Interviewer: The target is a zinc finger CGNR domain-containing protein.

Target sequence: MFRLDNDTLAFRFTATLTNRNGSRFERLTSPQRLELWLRANDLMDTPTTATEDDLRGAQDLREAIHRIGTAVCEDRRASRADVGIVNTASELGDAHLVLESGRALWKSAGDNPIRDALSIVAADAIAVLGGPDHDRVKACQGDGCTGLYVDTSRGNNRRWCSMNICGNKAKKSAMTARAD

Starting minibinder: GSGGSSDEDEERAAAAFARLRRFIRLFRRALRALRRRSTPRSRRRLRALILRVIREFAAYERAAGGSGSPLVRFMRWVVDSKVRSYRRFVAAN

Modelled complex:
Amino acid sequence: MFRLDNDTLAFRFTATLTNRNGSRFERLTSPQRLELWLRANDLMDTPTTATEDDLRGAQDLREAIHRIGTAVCEDRRASRADVGIVNTASELGDAHLVLESGRALWKSAGDNPIRDALSIVAADAIAVLGGPDHDRVKACQGDGCTGLYVDTSRGNNRRWCSMNICGNKAKKSAMTARAD
Amino acid sequence: GSGGSSDEDEERAAAAFARLRRFIRLFRRALRALRRRSTPRSRRRLRALILRVIREFAAYERAAGGSGSPLVRFMRWVVDSKVRSYRRFVAAN
């Protein structure tokens, strides 16, 4: 199942793969799963058939975002190649917002609605990783998770990408360790 | 000679990448305009632009050291998508 509880769109996208250093739980297992994720995040409003090439492009973008976010957490420079992928995805998409019936809706104006939707994700990644939230980008302290998030807590002391999942796992592990 | 070849290779790849991105933008703009108003001249320009995109990708791929890098693979996806868009436009006309 998709992990949709991250408030940062770009990191909700990178959470389609978790446990990167271990079991590697891939959630974008087919073009149809990519379509479903994009619609679940309101990035497409019409049915569009994704191709295997679209899936691979989406996964390449996802991993570039994750590597840049990881570099930010480690106070390292992102690679030029990863920045190139994210900048290209952002620049070469063609999507815009419209206001309809009081709601913001994304409209694709380009020749590939999948790439246009992914350009929205890439733009969000740039805004977060290169903007005022840069110093609040963090890696989840959940064992093996590899999730990224923006810490919006007052004390800048949030430890998990998902309190409901990773935070609860850590609480259960601490309780089990004390009982032993 | 071979001295400084790494820096020169990086500069060549960066220049080729910049040209590639520019011609992709020009192709996109030309295709959008042509969907609104199609003329023999605008169709010839669109064809010239897609051929230029293909040539600039090949130059970028060569300068970047082949097809193995993540950025080269990503740009191949972008370029292939533009080629398909061009073919669909031609087939519809």

Every structure and binding outcome here is a computed prediction, with nothing measured.

The first step is R21->M, in the binder's first helix. How does it fare?

Designer: Predicted binding is stronger. The arginine forms a salt bridge with target E91, whereas methionine lies against target T88 and L92. Elsewhere, binder K82 loses its salt bridge to target D111, and binder S85 stops packing there. The new nonpolar contact seems to outweigh these losses, and M21 enters the parent sequence, the best design so far, on which each step builds.

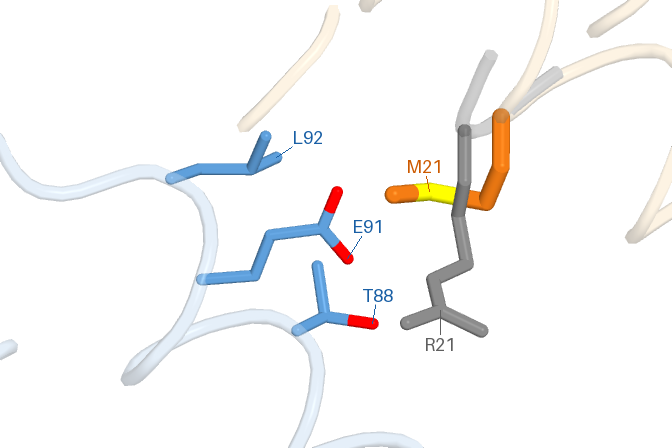
R21->M beside target T88, E91 and L92, with the old side chain in gray, the new one in orange and target residues in blue. The close-ups each come from a single predicted structure, whose polar contacts are dashed; a bond that most other predictions lack is treated as absent in the text.

Interviewer: What happens with E61->K, in the second helix?

Designer: It scores about level with the parent sequence. Neither glutamate nor lysine keeps up a contact with the target, which probably explains why reversing the charge matters so little. E61 stays.

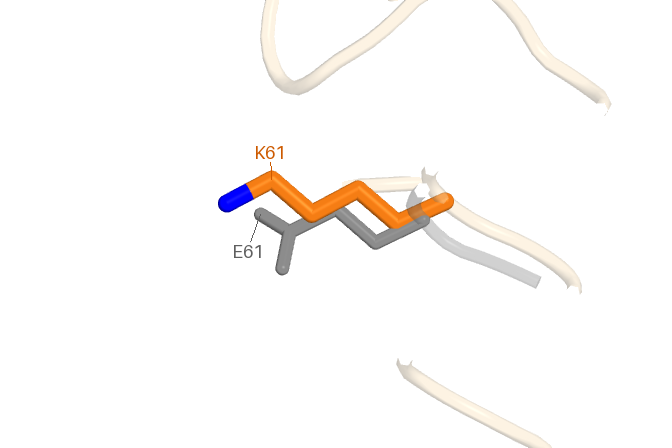
E61->K, with no target residue near enough to show.

Interviewer: And W77->F, in the third helix?

Designer: The modelled interaction gets much weaker. Tryptophan rests against target D53, D54, G57 and R115, and hydrogen bonds to D54 and the backbone of D53. Phenylalanine still meets D53, D54 and G57, but its smaller ring misses R115 and has no NH to donate a hydrogen bond. New contacts from binder F74, R84 and R88 do not compensate. The site appears to need the indole's reach, its polar nitrogen or both, so W77 is kept.

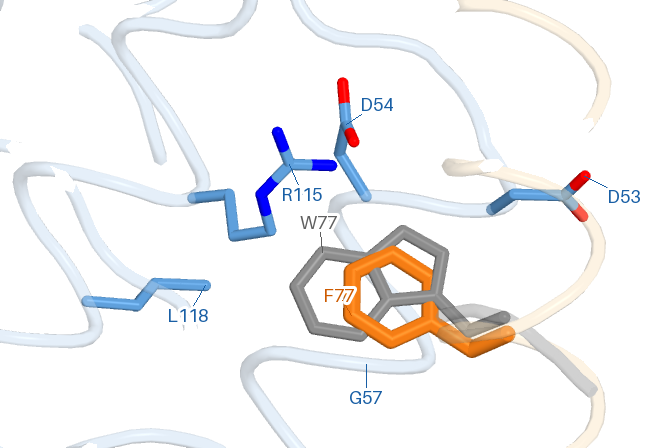
W77->F among target D53, D54, G57, R115 and L118.

Interviewer: How does K82->F, on the same helix, turn out?

Designer: It scores far above the parent sequence. The lysine sits near target R115, putting like charges together. Phenylalanine instead settles against both R115 and target L92. The likely benefit is that a repulsion disappears while a flat ring covers the leucine and the arginine's side chain. The surroundings change too: the backbone of binder S81 and binder S85 gain hydrogen bonds to R115, and binder R84 pairs with target D54. F82 is carried forward with M21.

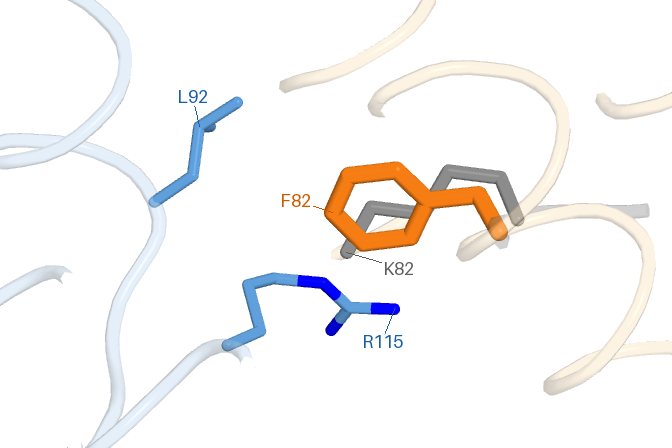
K82->F next to target L92 and R115.

Interviewer: What about S85->D, a turn further along?

Designer: Predicted binding is essentially unchanged. Serine hydrogen bonds to target D111 and R115. Aspartate makes a salt bridge with R115 but also presses its negative charge against D111, so attraction and repulsion may cancel. Meanwhile, D111 loses its salt bridge with binder R88 and gains one with binder R35. The parent sequence keeps S85.

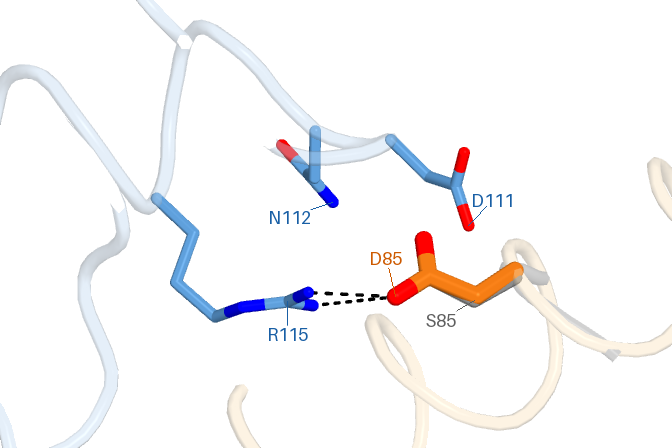
S85->D with target D111, N112 and R115.

Interviewer: Back in the first helix, what does R35->Q do?

Designer: The modelled interaction holds steady. Arginine donates a hydrogen bond to the backbone of target A109, while glutamine only grazes target D111. That suggests the bond contributes little. With nothing gained, R35 remains.

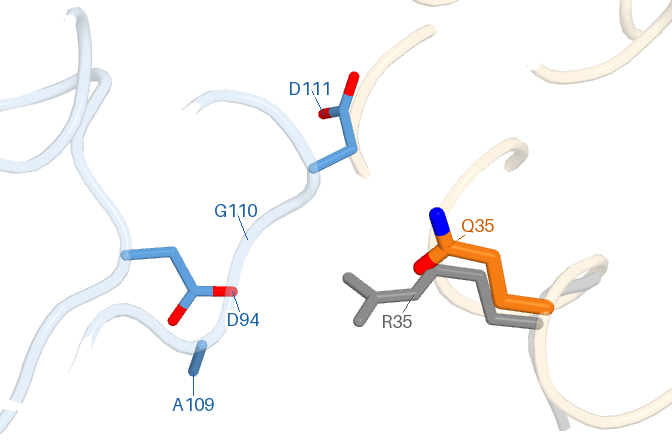
R35->Q near target D94, A109, G110 and D111.

Interviewer: How does M21->R compare, now that F82 is present?

Designer: It scores below the parent sequence. The restored arginine recovers the salt bridge with target E91 and gives up methionine's contact with target T88 and L92. An added salt bridge between binder R35 and target D111 does not make up the difference. Methionine is thus preferred with either lysine or phenylalanine at binder position 82, perhaps because covering nonpolar surface is worth more than an ion pair competing with water. M21 stays.

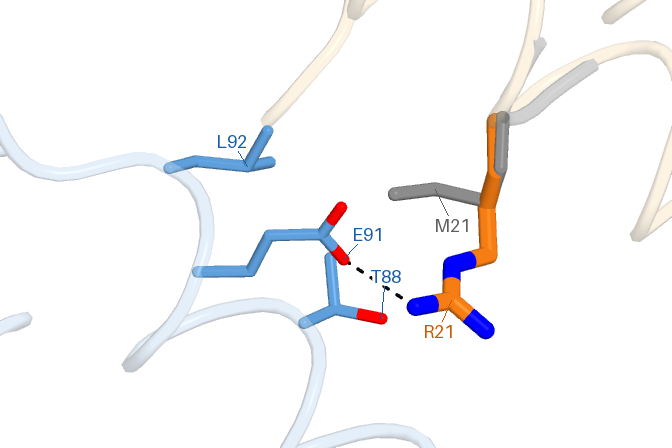
M21->R alongside target T88, E91 and L92.

Interviewer: What comes of R28->K, also in the first helix?

Designer: There is no clear change in predicted binding. Arginine hydrogen bonds to the target backbone at E91 and G93 and leans on L92. Lysine keeps the L92 contact and exchanges those bonds for a salt bridge with target D94. It looks like an even trade between long, positive side chains, and R28 is retained.

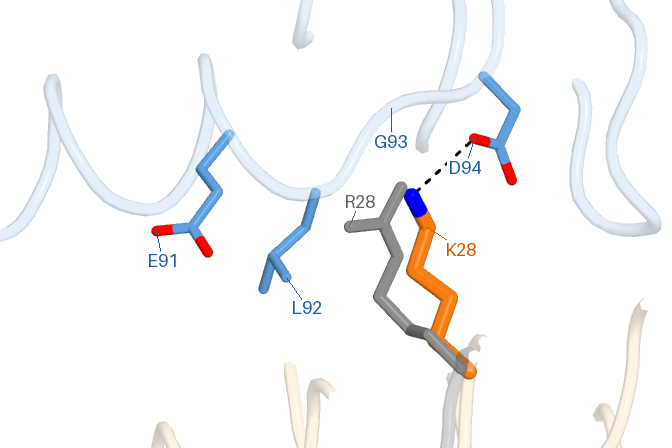
R28->K facing target E91, L92, G93 and D94.

Interviewer: And A14->D, earlier in that helix?

Designer: The design scores about the same. Alanine has no lasting contact with the target, and aspartate reaches target R80 to form a salt bridge. The cost of drawing both charges away from water may offset their attraction. The replacement is not adopted.

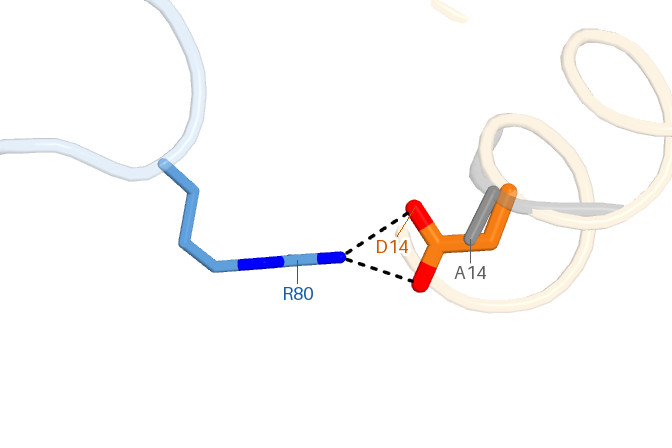
A14->D with target R80.

Interviewer: What is the effect of L51->R, in the second helix?

Designer: Predicted binding stays much as it is. Neither leucine nor arginine engages the target in a sustained way, so the added charge apparently has no partner across the interface. L51 is kept.

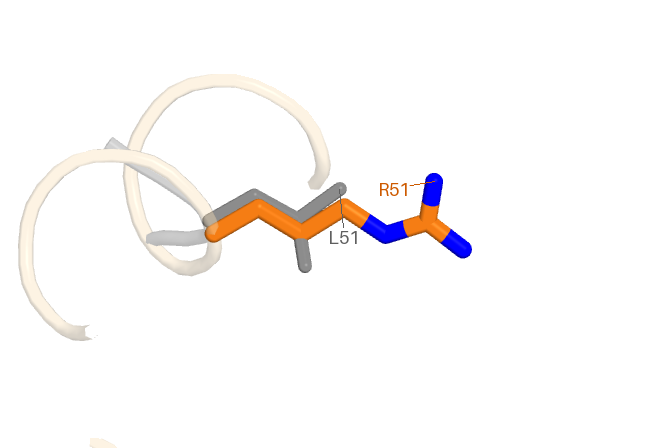
L51->R, with no target residue close enough to appear.

Interviewer: How does the first helix take R35->K?

Designer: It scores on a par with the parent sequence. Lysine preserves the positive charge but loses the hydrogen bond to the backbone of target A109, and only brushes target G110 and D111. As with glutamine, that bond looks dispensable. The parent sequence is unchanged.

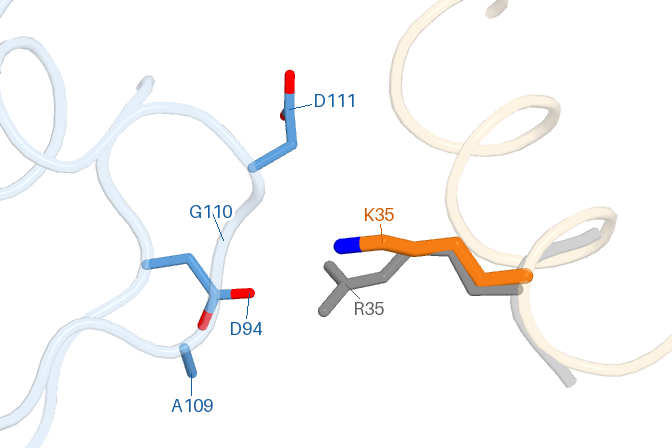
R35->K beside target D94, A109, G110 and D111.

Interviewer: And the opposite charge there, R35->E?

Designer: The modelled interaction is again about as strong. Glutamate also lacks the bond to target A109 and makes only glancing contact with target D111, perhaps too little for their like charges to matter. Positive, neutral and negative side chains all fare alike, suggesting that this position lies at the fringe of the interface. R35 stays.

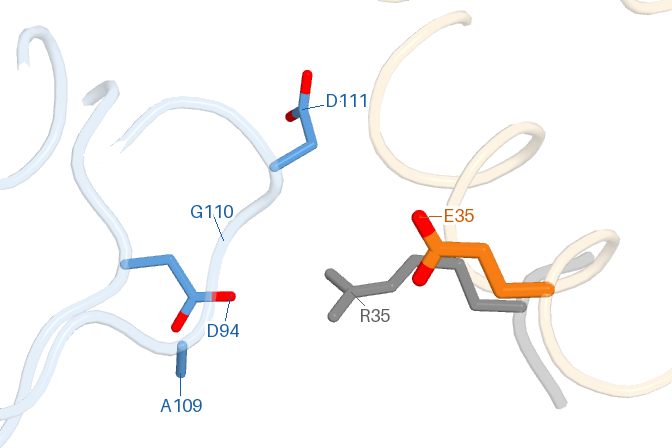
R35->E shown with target D94, A109, G110 and D111.

Interviewer: In the third helix, what follows from S85->H?

Designer: Predicted binding is weaker. Serine links target D111 and R115 through hydrogen bonds, whereas histidine bonds to and lies against D111 alone. The backbone of binder S81 also loses its bond to R115, and binder R32 loses its salt bridge with target D94. Since the smaller aspartate is tolerated here, the ring's bulk may be disturbing the arrangement around R115. S85 is retained.

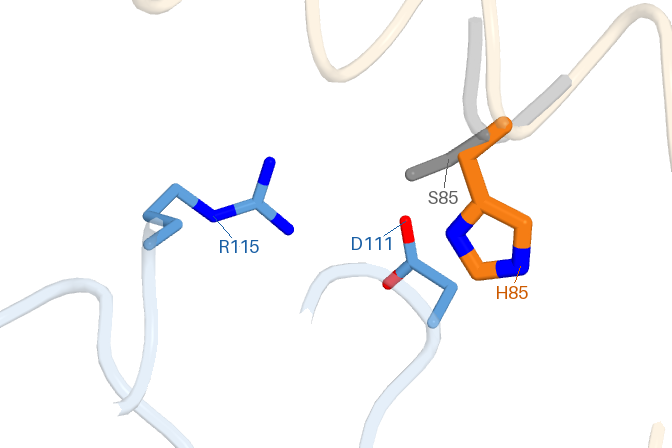
S85->H near target D111 and R115.

Interviewer: What about S81->W, one turn earlier?

Designer: This step scores below the parent sequence. Serine hydrogen bonds to target R115 through both its backbone and its side chain, and tryptophan merely rests against that arginine. Binder W77, F82 and S85 all lose their contacts with R115 too, although W77 gains a bond to the backbone of target D53. The large ring probably displaces R115 from the binder residues around it. S81 stays.

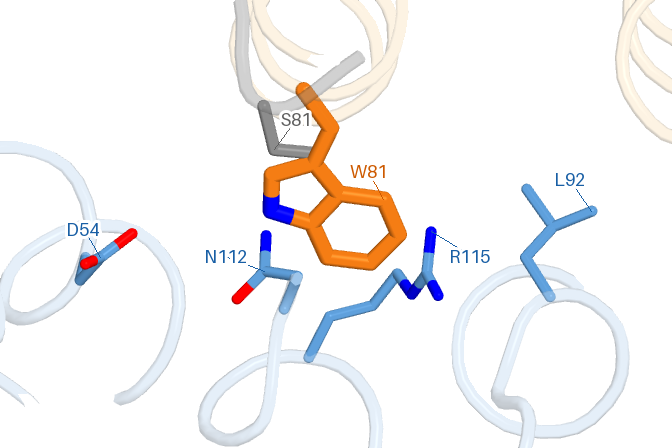
S81->W among target D54, L92, N112 and R115.

Interviewer: How does L71->F do, toward the start of that helix?

Designer: The modelled interaction gets weaker. Leucine and phenylalanine both sit against target A81, G84 and I85. Farther off, target D111 gains packing from binder L31 and S85 and loses its salt bridge with binder R88. These contacts do not clearly explain the drop, though a rigid ring may fit this patch less comfortably. L71 is kept.

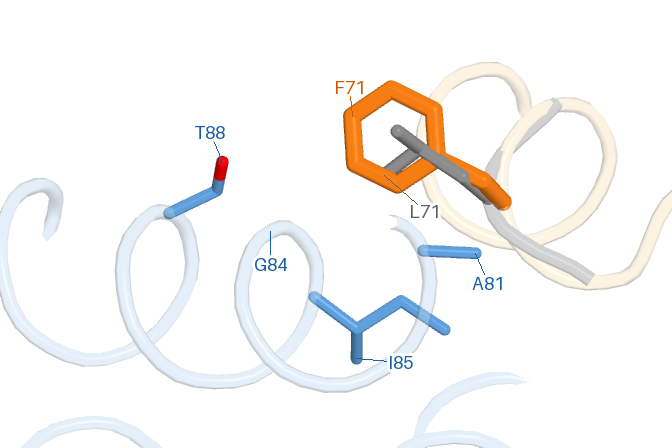
L71->F against target A81, G84, I85 and T88.

Interviewer: What is the result of F82->D, in the same helix?

Designer: Predicted binding is weaker. Aspartate forms a salt bridge with target R115, but the ring's packing against R115 and target L92 is gone. Binder S81 loses its hydrogen bonds to R115, and binder R28 lets go of the backbone of target E91 and ends up near the positive charge of R115. New links from binder V78 to R115 and binder R35 to target D111 are not enough. With both lysine and aspartate below phenylalanine, nonpolar coverage seems to count for more here than either charge. F82 remains.

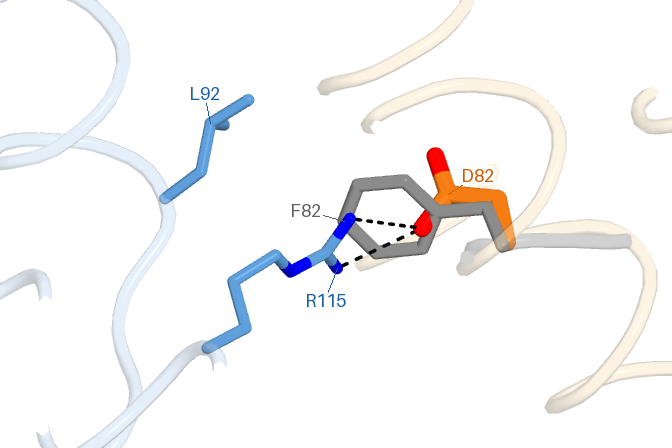
F82->D beside target L92 and R115.

Interviewer: And F57->Y, in the second helix?

Designer: It scores roughly even with the parent sequence. Neither ring holds a contact with the target, so the extra hydroxyl appears to offer the interface nothing. F57 stays.

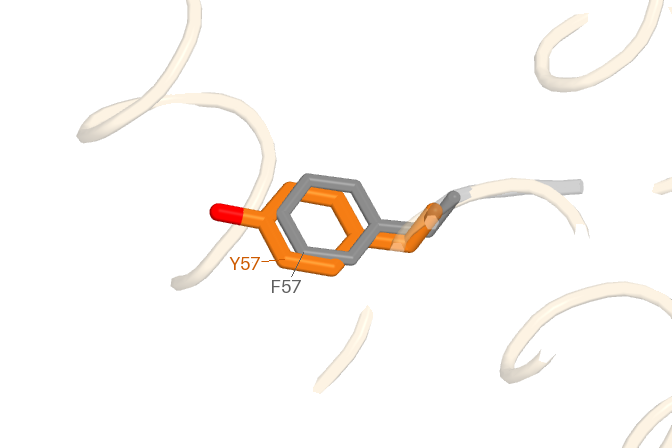
F57->Y, with no target residue within drawing distance.

Interviewer: What does L71->Q do in the third helix?

Designer: Predicted binding is about the same. Glutamine keeps leucine's contacts with target A81 and I85 but not G84. Binder R73 and F74 gain contacts with target D60 and G57 respectively, and binder R35 pairs with target D111, while binder S85 loses its bond to target R115. Set beside phenylalanine, this suggests that size and flexibility matter more here than being nonpolar. L71 is retained.

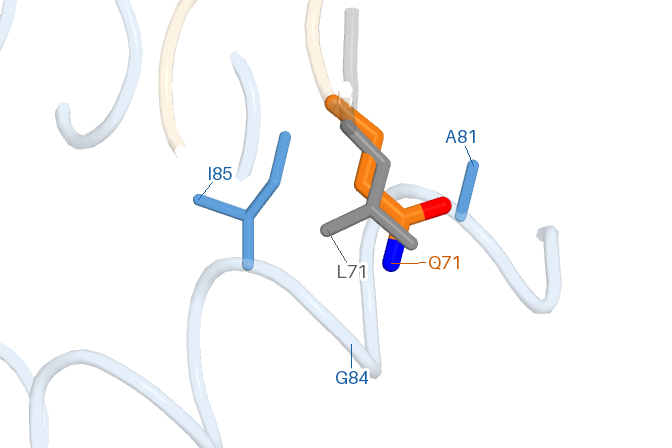
L71->Q with target A81, G84 and I85.

Interviewer: Which design is best overall?

Designer: The one carrying R21->M + K82->F. It scores far above the starting design, and its interface is predicted with confidence.

Final sequence: GSGGSSDEDEERAAAAFARLMRFIRLFRRALRALRRRSTPRSRRRLRALILRVIREFAAYERAAGGSGSPLVRFMRWVVDSFVRSYRRFVAAN

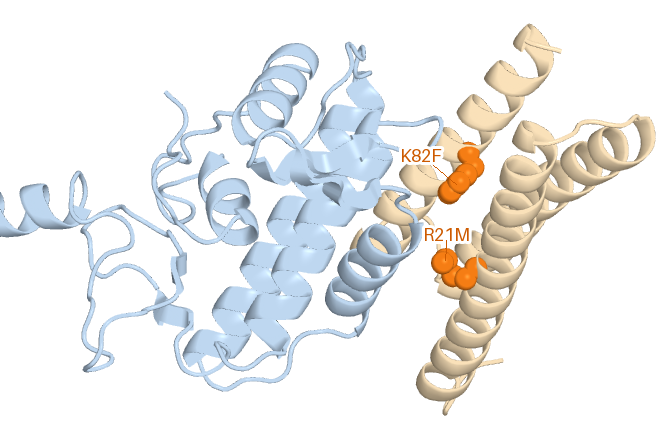
The whole final complex, with the target in pale blue, the binder in pale orange and the side chains from R21->M + K82->F as orange spheres.

Interviewer: So what does this target want from a binder?

Designer: The predictions favor an interface carried by the binder's first and third helices, with nonpolar side chains gathered around target L92. Methionine suits binder position 21, where it also reaches target T88, and phenylalanine suits position 82, where it also meets target R115. Binder position 77 favors tryptophan, which spans target D53, D54, G57, R115 and L118 and hydrogen bonds to D54. Small polar side chains suit binder positions 81 and 85, where serines bond to R115, and position 71 accepts a medium, flexible one such as leucine or glutamine.

Binder I24, F74 and M75 add packing along the target stretch from I85 to L92, and binder R25, R32, R84 and R88 pair with target E91, D94, D54 and D111 respectively. None of these is replaced in any step, so their individual worth is unknown.

The predictions argue against shrinking binder W77 to phenylalanine, against arginine at 21 or a charge at 82, and against bulky rings at 71, 81 and 85. The replacements at binder positions 14, 28 and 35 and in the second helix make little difference. Although the site is rich in charges, no replacement that forms a new salt bridge of its own strengthens predicted binding. Both gains come from exchanging a charged side chain for a nonpolar one that lies against target L92.